Student: What is the target?

Tutor: It is CsgE from Roseibium, a component of the curli assembly and transport system, though this sequence may be just one domain.

Student: And the site?

Tutor: It spans the target's N-terminal helix and neighbouring strands. Every structure and effect on binding here is a computed prediction, not a measurement.

Student: Here is the target: MWFFRTLYQIIAGRLIRDFETKANNGTTNVTLSLKQETGDGSYFVVLALKSAGNYQYAHFSRQQFDMFAAEVAAIQADLSNL

And the starting 81-residue minibinder, our first reference: VEEEAEEFVDKIFPDIKDEKERRELREVLIAAYEENVNAGNGIIQFNDDEEDEDEGDTEEGLRRRLMRILRKQLRRARRRQ

The predicted pose of the binder on its target:
């Protein structure tokens, strides 16, 4: 079942590196955490949105994050041309 | 769902040996599962009415955060009896 497997990975994964920033005028902490699966040693990324009374987590496989990062870079390039 | 919740408790909270406490944690975890499935967005979300300290995203920090959230949810369930 995806919920408990995913939640286990989010919690138990070995934290390699993280980055924190702000959103919503400073009311939301946004973190990206690079983690390593304890079983097979594979890497994954967790996006967390942390605000008063709410914790939201999204799990990215390596492939999913690579695709996400490419789109972020594209948007950043677009912004630079405005 | 019962078996998966029990396995989760075994892996994340191995220190919790009391059967009553383990059963209560399973029940709250199953309720959290149902809320997240009903939301249907694939995001794992927890609501916490009381603000708390940032404990970080390490295993220990997230385990403590989850335990705190689950215990608060259990206290609410007891008050509704």
């Amino acid at each position: 079942m995806w919920f408990f497997r995913t939640l286990y990975q989010i919690i138990a994964g070995r934290l390699i590196r993280d980055f924190e920033t702000k959103a919503n005028n400073g009311t939301t902490n946004v973190t990206l955490s690079l983690k390593q699966e304890t079983g097979d040693g594979s890497y994954f990324v967790v996006l967390a949105l942390k605000s008063a009374g709410n914790y939201q987590y999204a799990h990215f496989s390596r492939q999913q994050f690579d695709m996400f990062a490419a789109e972020v870079a594209a948007i950043q390039a677009d912004l630079s041309n405005l | 769902v019962e078996e998966e919740a029990e396995e989760f408790v075994d892996k994340i909270f191995p220190d919790i040996k009391d059967e009553k406490e383990r059963r209560e944690l399973r029940e709250v975890l199953i309720a959290a599962y149902e809320e997240n499935v009903n939301a249907g967005n694939g995001i794992i979300q927890f609501n916490d009415d009381e603000e708390d300290e940032d404990e970080g995203d390490t295993e220990e920090g997230l385990r403590r955060r989850l335990m705190r959230i689950l215990r608060k949810q259990l206290r609410r369930a007891r008050r509704r009896q």

Can I order the binder swap Q45N without worrying about losing binding?

Tutor: Q45, on the binder's strand, touches target N54 and hydrogen-bonds to target Q56. Yes, predicted binding holds steady. Asparagine hydrogen-bonds to both, so a shorter amide seems adequate. The reference stays.

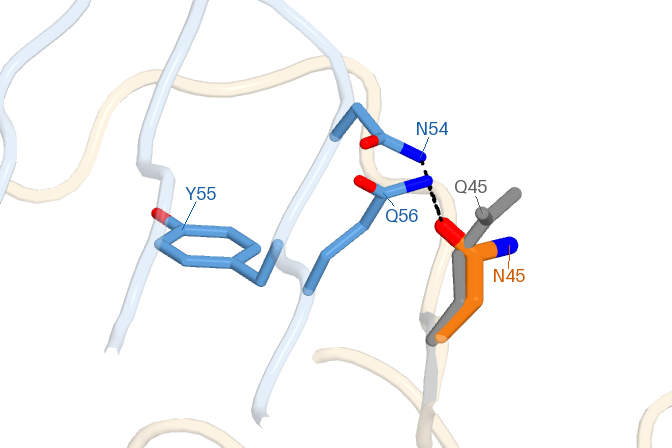
Q45N beside target N54, Y55 and Q56, with the old side chain gray, the new one orange and target residues blue. Here and below, any dashes link polar atoms that lie close in one sampled model; the text follows the consensus of the predictions, so the two can differ.

Student: How would you characterise F8M with E51G?

Tutor: F8, in the binder's first helix, lies against target F4, L7 and Y8, while loop residue E51 grazes target A52 and G53. The pair is unfavourable: predicted binding suffers, and we keep neither swap. The mutant has no reliable placement. Methionine may fill that aromatic patch less well, but glycine could also loosen the loop.

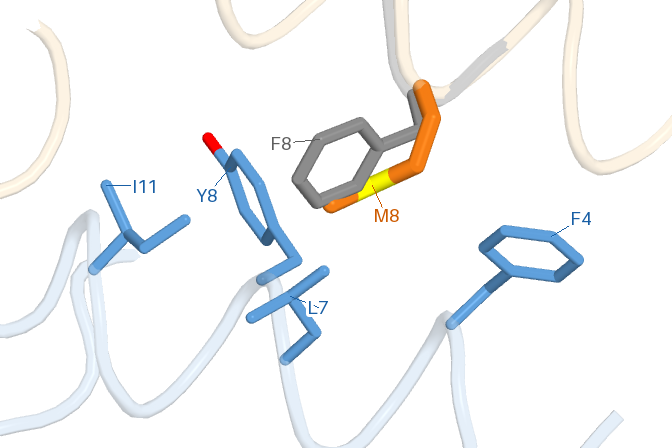
F8M with target F4, L7, Y8 and I11.

Student: Do V28G, D48F and D57E together enhance predicted binding?

Tutor: V28, in the second helix, has no lasting target contact. In the long loop, D48 touches target Y55 and bonds backbone to backbone with target G53. D57 hydrogen-bonds to target T31, S33 and K35 and forms a salt bridge with K50, but lies near the target's like-charged D18.

Yes, the mutant is predicted to enhance binding, and becomes the reference. F48 keeps the backbone bond and packs on target G53 and Y55. E57 gives up the hydrogen bonds but keeps the salt bridge and avoids target D18. Better packing and less repulsion may both help, though this mutant cannot separate them.

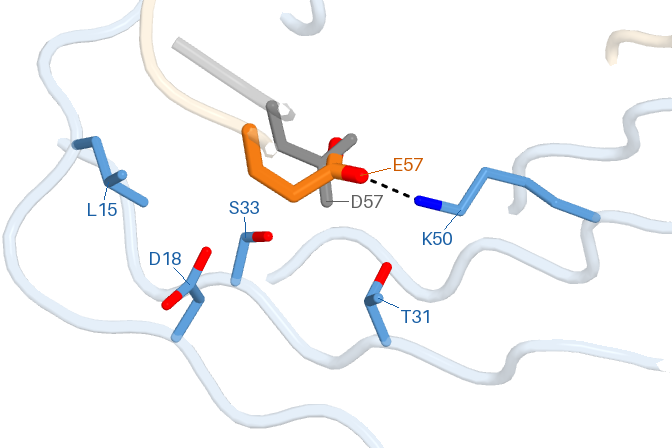
D57E with target L15, D18, T31, S33 and K50.

Student: Can I order Q45N on this reference without losing binding?

Tutor: Here Q45 hydrogen-bonds to target N54 and Q56. Yes, binding should again be about the same in the model. Asparagine preserves both bonds, which suggests either amide fits. We keep Q45.

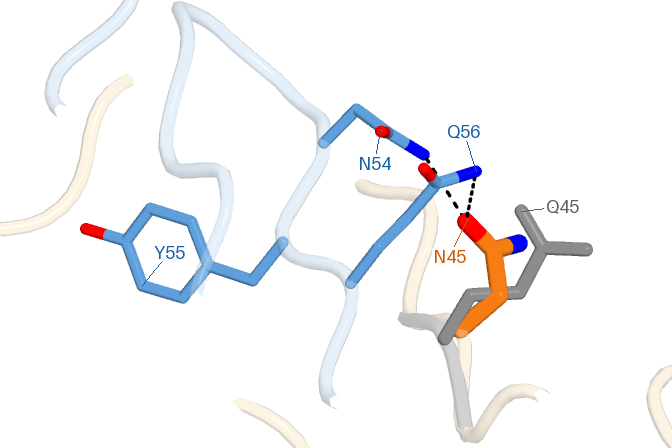
Q45N with target N54, Y55 and Q56.

Student: What is the effect of E4I, I44L and F46Q?

Tutor: E4, in the first helix, touches target F4. On the strand, I44 packs against target W2, F3, T6 and L7, and F46 against L7 and Y57. Their backbones pair with target Y57 and Y55, respectively.

The effect is very unfavourable: predicted binding falls sharply, with no dependable pose, so the swaps are dropped. Glutamine puts a polar group in a greasy site, and leucine favours strands less than isoleucine does, but no single swap can be blamed.

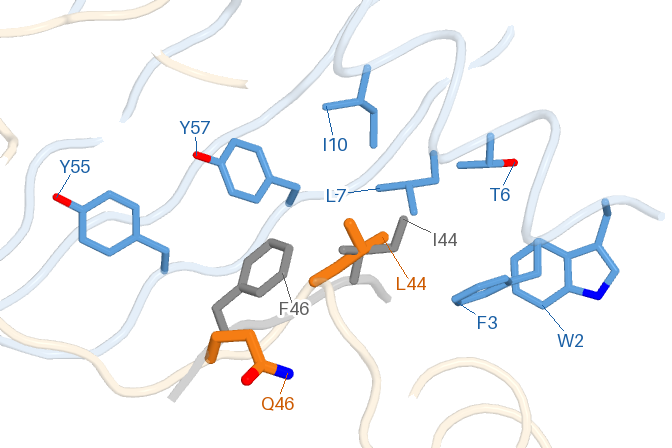
I44L and F46Q with target W2, F3, T6, L7, I10, Y55 and Y57.

Student: Is L62N expected to enhance binding?

Tutor: L62, in the third helix, rests against target I11. Yes, predicted binding improves, and N62 joins the reference. It still touches target I11, and binder E57 now reaches target L15. A smaller, polar residue may let this region settle better, although the contacts give no firm explanation.

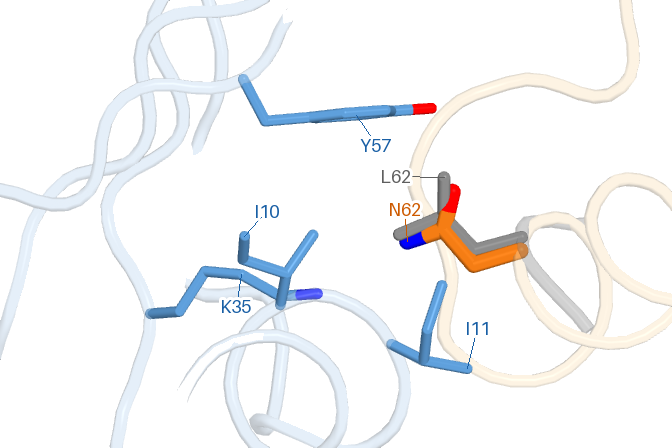
L62N with target I10, I11, K35 and Y57.

Student: Can I order E27L with N41T without losing binding?

Tutor: Neither E27, in the second helix, nor N41, in the loop before the strand, consistently touches the target. Yes, binding is expected to improve, and both carry forward. The new residues stay off the interface too, so contacts do not explain the gain.

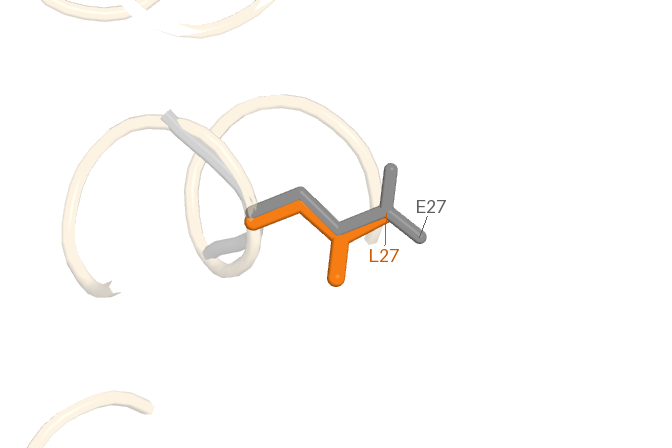
E27L, with no target residue near enough to draw.

Student: Characterise A5Y, N36M and F46Y for me.

Tutor: A5, in the first helix, touches target F4, and N36, in the second, touches target F3. F46 packs on target L7 and Y57 and pairs with Y55. The set is strongly unfavourable for predicted binding, and the reference stands. No convincing complex emerges. All three side chains grow, so crowding is plausible, as is a cost for burying the hydroxyl at 46.

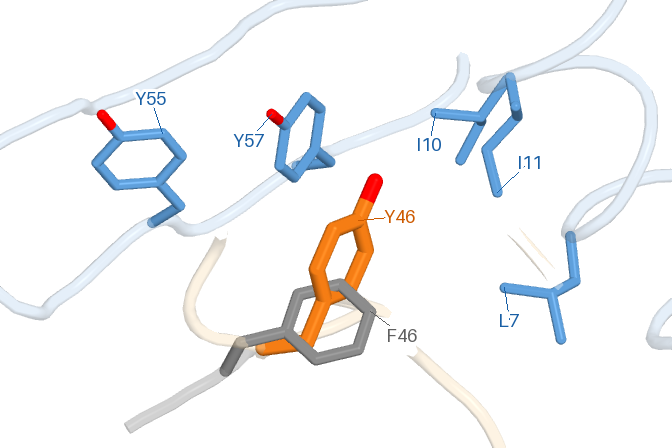
F46Y with target L7, I10, I11, Y55 and Y57.

Student: Is the mutant with N36L, N47H and N62Y predicted to enhance binding?

Tutor: N36 touches target F3, and N47, on the strand, hydrogen-bonds to target N54. In the current reference, N62 touches target I11 and hydrogen-bonds to the backbone of I10. No, predicted binding is much weaker, and all three asparagines stay. The placement is uncertain, but lost amide bonds or tyrosine's bulk could be responsible.

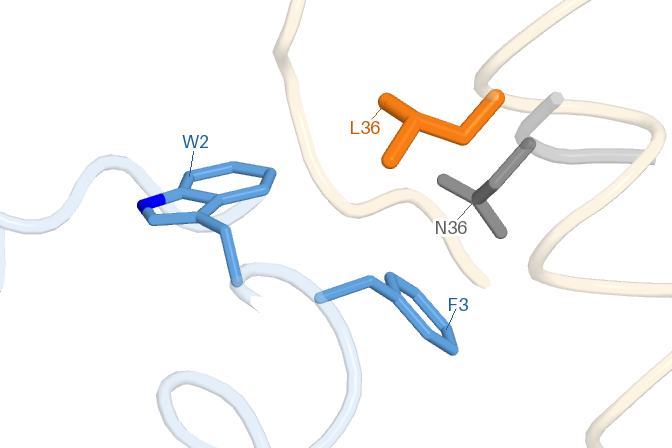
N36L with target W2 and F3.

Student: Can I order I44P without losing binding?

Tutor: I44 nestles among target W2, F3, T6, L7 and Y57, and its backbone bonds to Y57. No, predicted binding drops steeply, so I44 stays. The model cannot dock this mutant with confidence. Proline has no backbone NH to donate and distorts strands, so it probably spoils pairing and packing together.

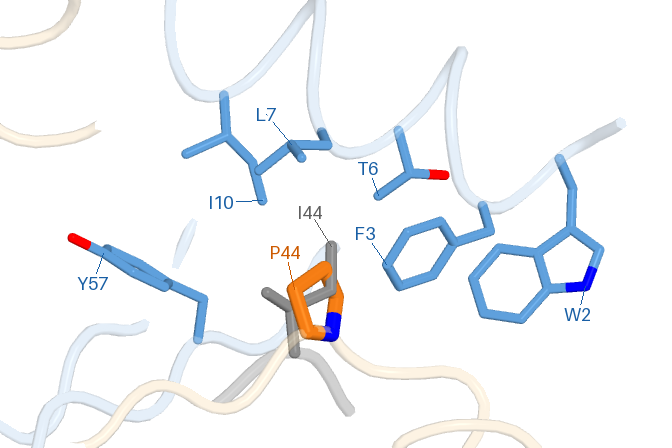
I44P with target W2, F3, T6, L7, I10 and Y57.

Student: How would you characterise E4W with E59D?

Tutor: E4 touches target M1 and F4. E59, in the third helix, lies against target G13 and R14 and hydrogen-bonds to the backbone of L15. The pair is neutral: predicted binding barely moves, and the reference is unchanged. W4 has the same partners, while D59 keeps the hydrogen bond but loses the packing. Both positions may be tolerant, or the effects may cancel.

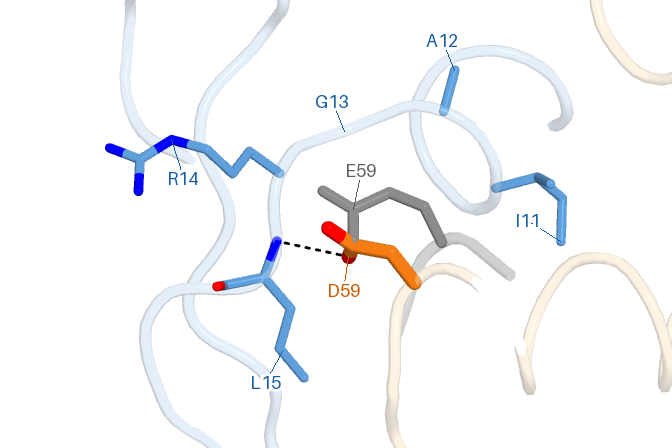
E59D with target I11, A12, G13, R14 and L15.

Student: Do L29K and A32I enhance modelled binding?

Tutor: Both are in the second helix, where L29 packs on target F4 and A32 just brushes target F3. No, they greatly reduce predicted binding and are left behind. There is no trustworthy pose, but lysine brings charge to a hydrophobic contact, and isoleucine may need more room than alanine leaves.

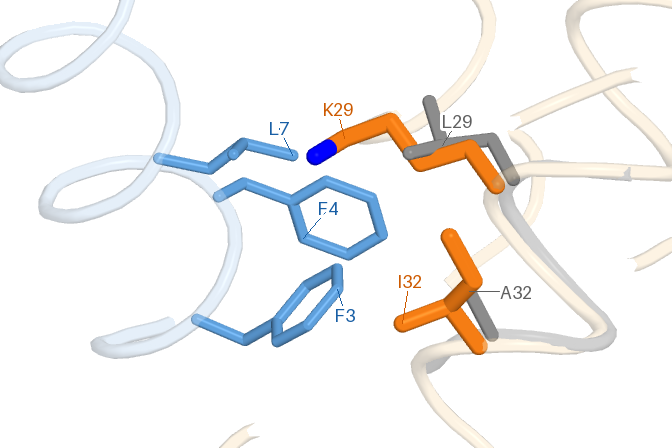
L29K and A32I laid onto the reference pose, with target F3, F4 and L7.

Student: Can I order A5I with I12K without losing binding?

Tutor: In the first helix, A5 touches target F4, and I12 packs on target Y8 and I11. No, a large loss is predicted, and we keep neither. The binder shifts position. I5 still meets target F4, while K12 keeps Y8, loses I11 and forms a salt bridge with target E37. Binder F8 also loses target L7. The new bridge apparently cannot make up for the disturbed packing, which either swap could cause.

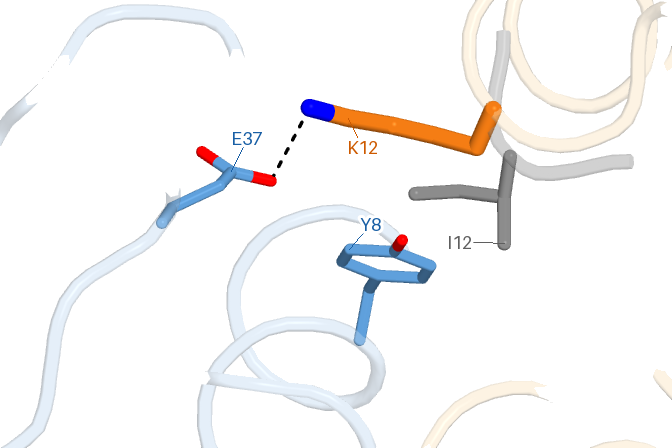
I12K with target Y8 and E37, the old binder laid onto the new pose.

Student: What effect do L29M and A32W have?

Tutor: Again, L29 sits against target F4 and A32 skims target F3. The effect is very unfavourable in the prediction, with no clear docking, so the reference stands. Methionine adds no charge, so charge cannot explain both mutants at these positions. Each enlarges residue 32, suggesting limited room, but each also removes L29.

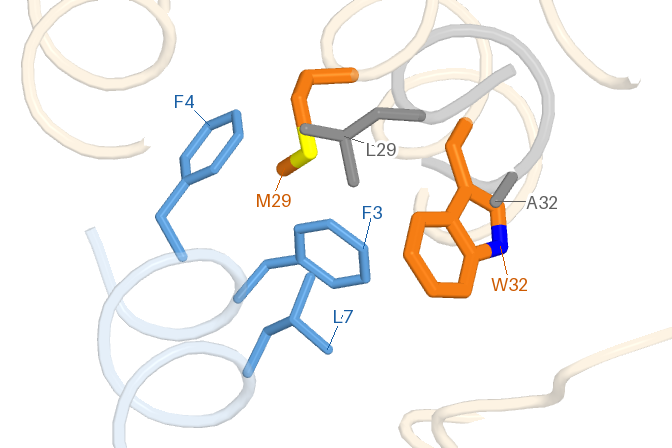
L29M and A32W with target F3, F4 and L7.

Student: Is A31I with M67A expected to enhance binding?

Tutor: A31, in the second helix, and M67, in the third, have no regular target contact. Yes, the pair enhances predicted binding and enters the reference. Neither new residue reaches the target, though binder F48 now also touches target N54. The effect may be indirect, through the binder's own packing.

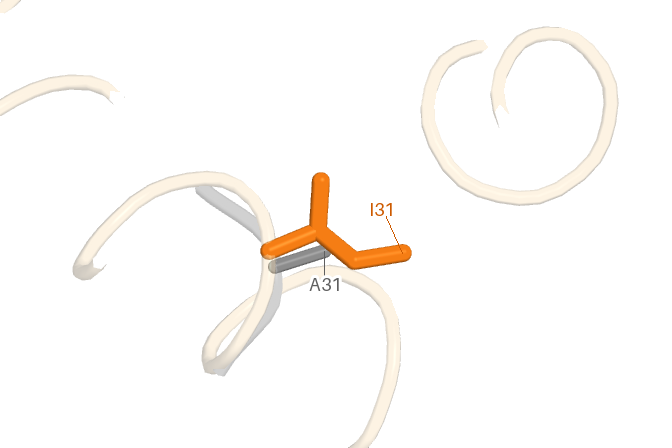
A31I, with no target residue close enough to show.

Student: Can I order F48I, D52E and E57D without losing binding?

Tutor: All lie in the long loop. F48 packs on target G53, N54 and Y55, and D52 hydrogen-bonds to Y55. E57 touches target L15 and forms the salt bridge with K50.

No, predicted binding drops, so none is kept. I48 retains the same partners, but E52 loses its hydrogen bond and D57 its salt bridge. That points toward the acidic swaps, without isolating either.

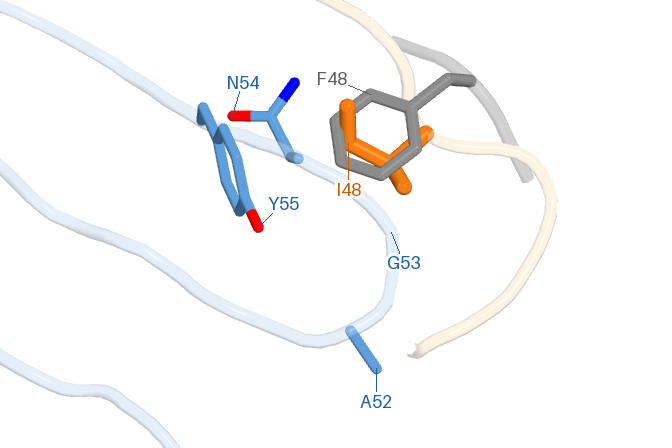
F48I with target A52, G53, N54 and Y55.

Student: Characterise E50K with E57A.

Tutor: Binder E50, also in that loop, barely reaches target G53, while E57 contacts target L15 and K50. The pair is highly unfavourable for predicted binding and is set aside. The new lysine touches target A52, but A57 holds no target contact, and binder D52 loses its bond to target Y55. Removing the salt bridge probably hurts, though the charge reversal may too.

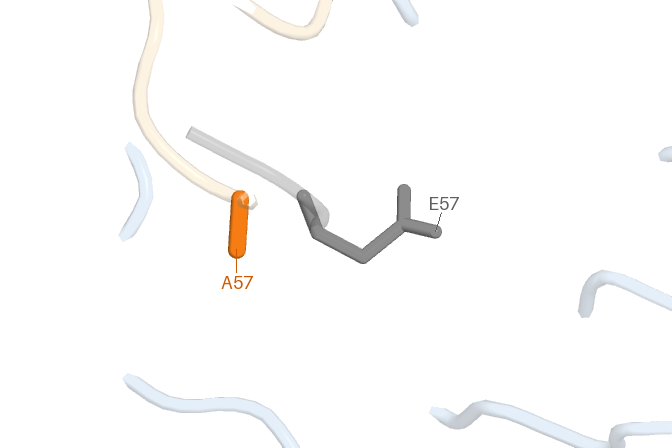
E57A, the old binder laid onto the new pose, with no target residue within drawing range.

Student: Does F48D enhance computed binding?

Tutor: F48 covers target G53, N54 and Y55, with a backbone bond to G53. No, returning to aspartate reduces predicted binding, so F48 stays. D48 keeps the backbone bond but packs only on target Y55, and binder Q45 loses its bond to target N54. This lone swap shows that phenylalanine helps the modelled interface, probably by covering more of the target's surface.

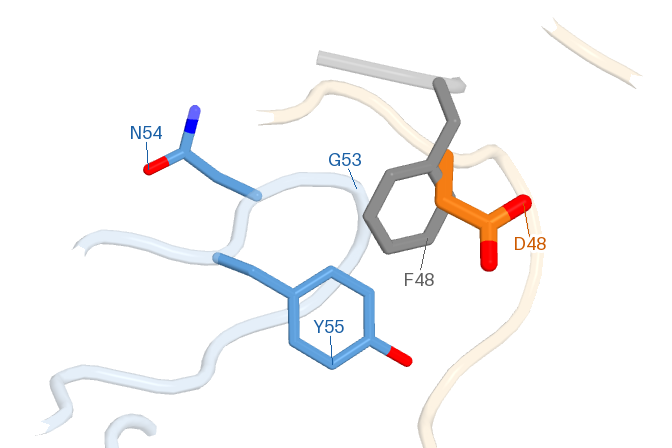
F48D with target G53, N54 and Y55.

Student: Which design comes out best overall?

Tutor: The reference carrying E27L, V28G, A31I, N41T, D48F, D57E, L62N and M67A. Its predicted binding is far better than the start's, and its interface is modelled with confidence.

Its sequence is: VEEEAEEFVDKIFPDIKDEKERRELRLGLIIAYEENVNAGTGIIQFNFDEEDEDEGETEEGNRRRLARILRKQLRRARRRQ

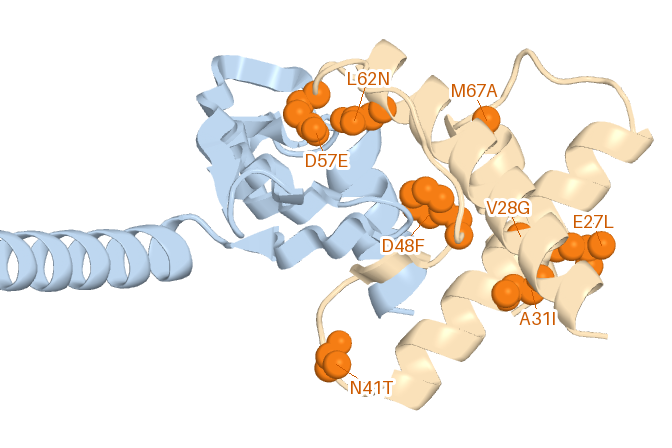
The final complex, target pale blue and binder pale orange, with side chains that differ from the start as orange spheres.

Student: So what does this target want from a binder?

Tutor: The predictions favour hydrophobic cover for the target's helix, especially F3, F4, L7, Y8 and I11, supplied by binder F8, I12, L29, Y33, I44 and F46. They also favour backbone pairing of binder 44, 46 and 48 with target Y57, Y55 and G53, with a large nonpolar side chain such as phenylalanine at 48.

Around that core, the favoured binder has glutamate at 57 reaching target K50, aspartate at 52 bonding to target Y55, asparagine at 62 and either amide at 45. Changes away from the interface can help too.

The predictions argue against proline at binder 44 and aspartate at 48. Less certainly, since those swaps come in groups, they discourage polar or charged groups at 12, 29 and 46, extra bulk at 5 and 32, and losing the salt bridge from 57.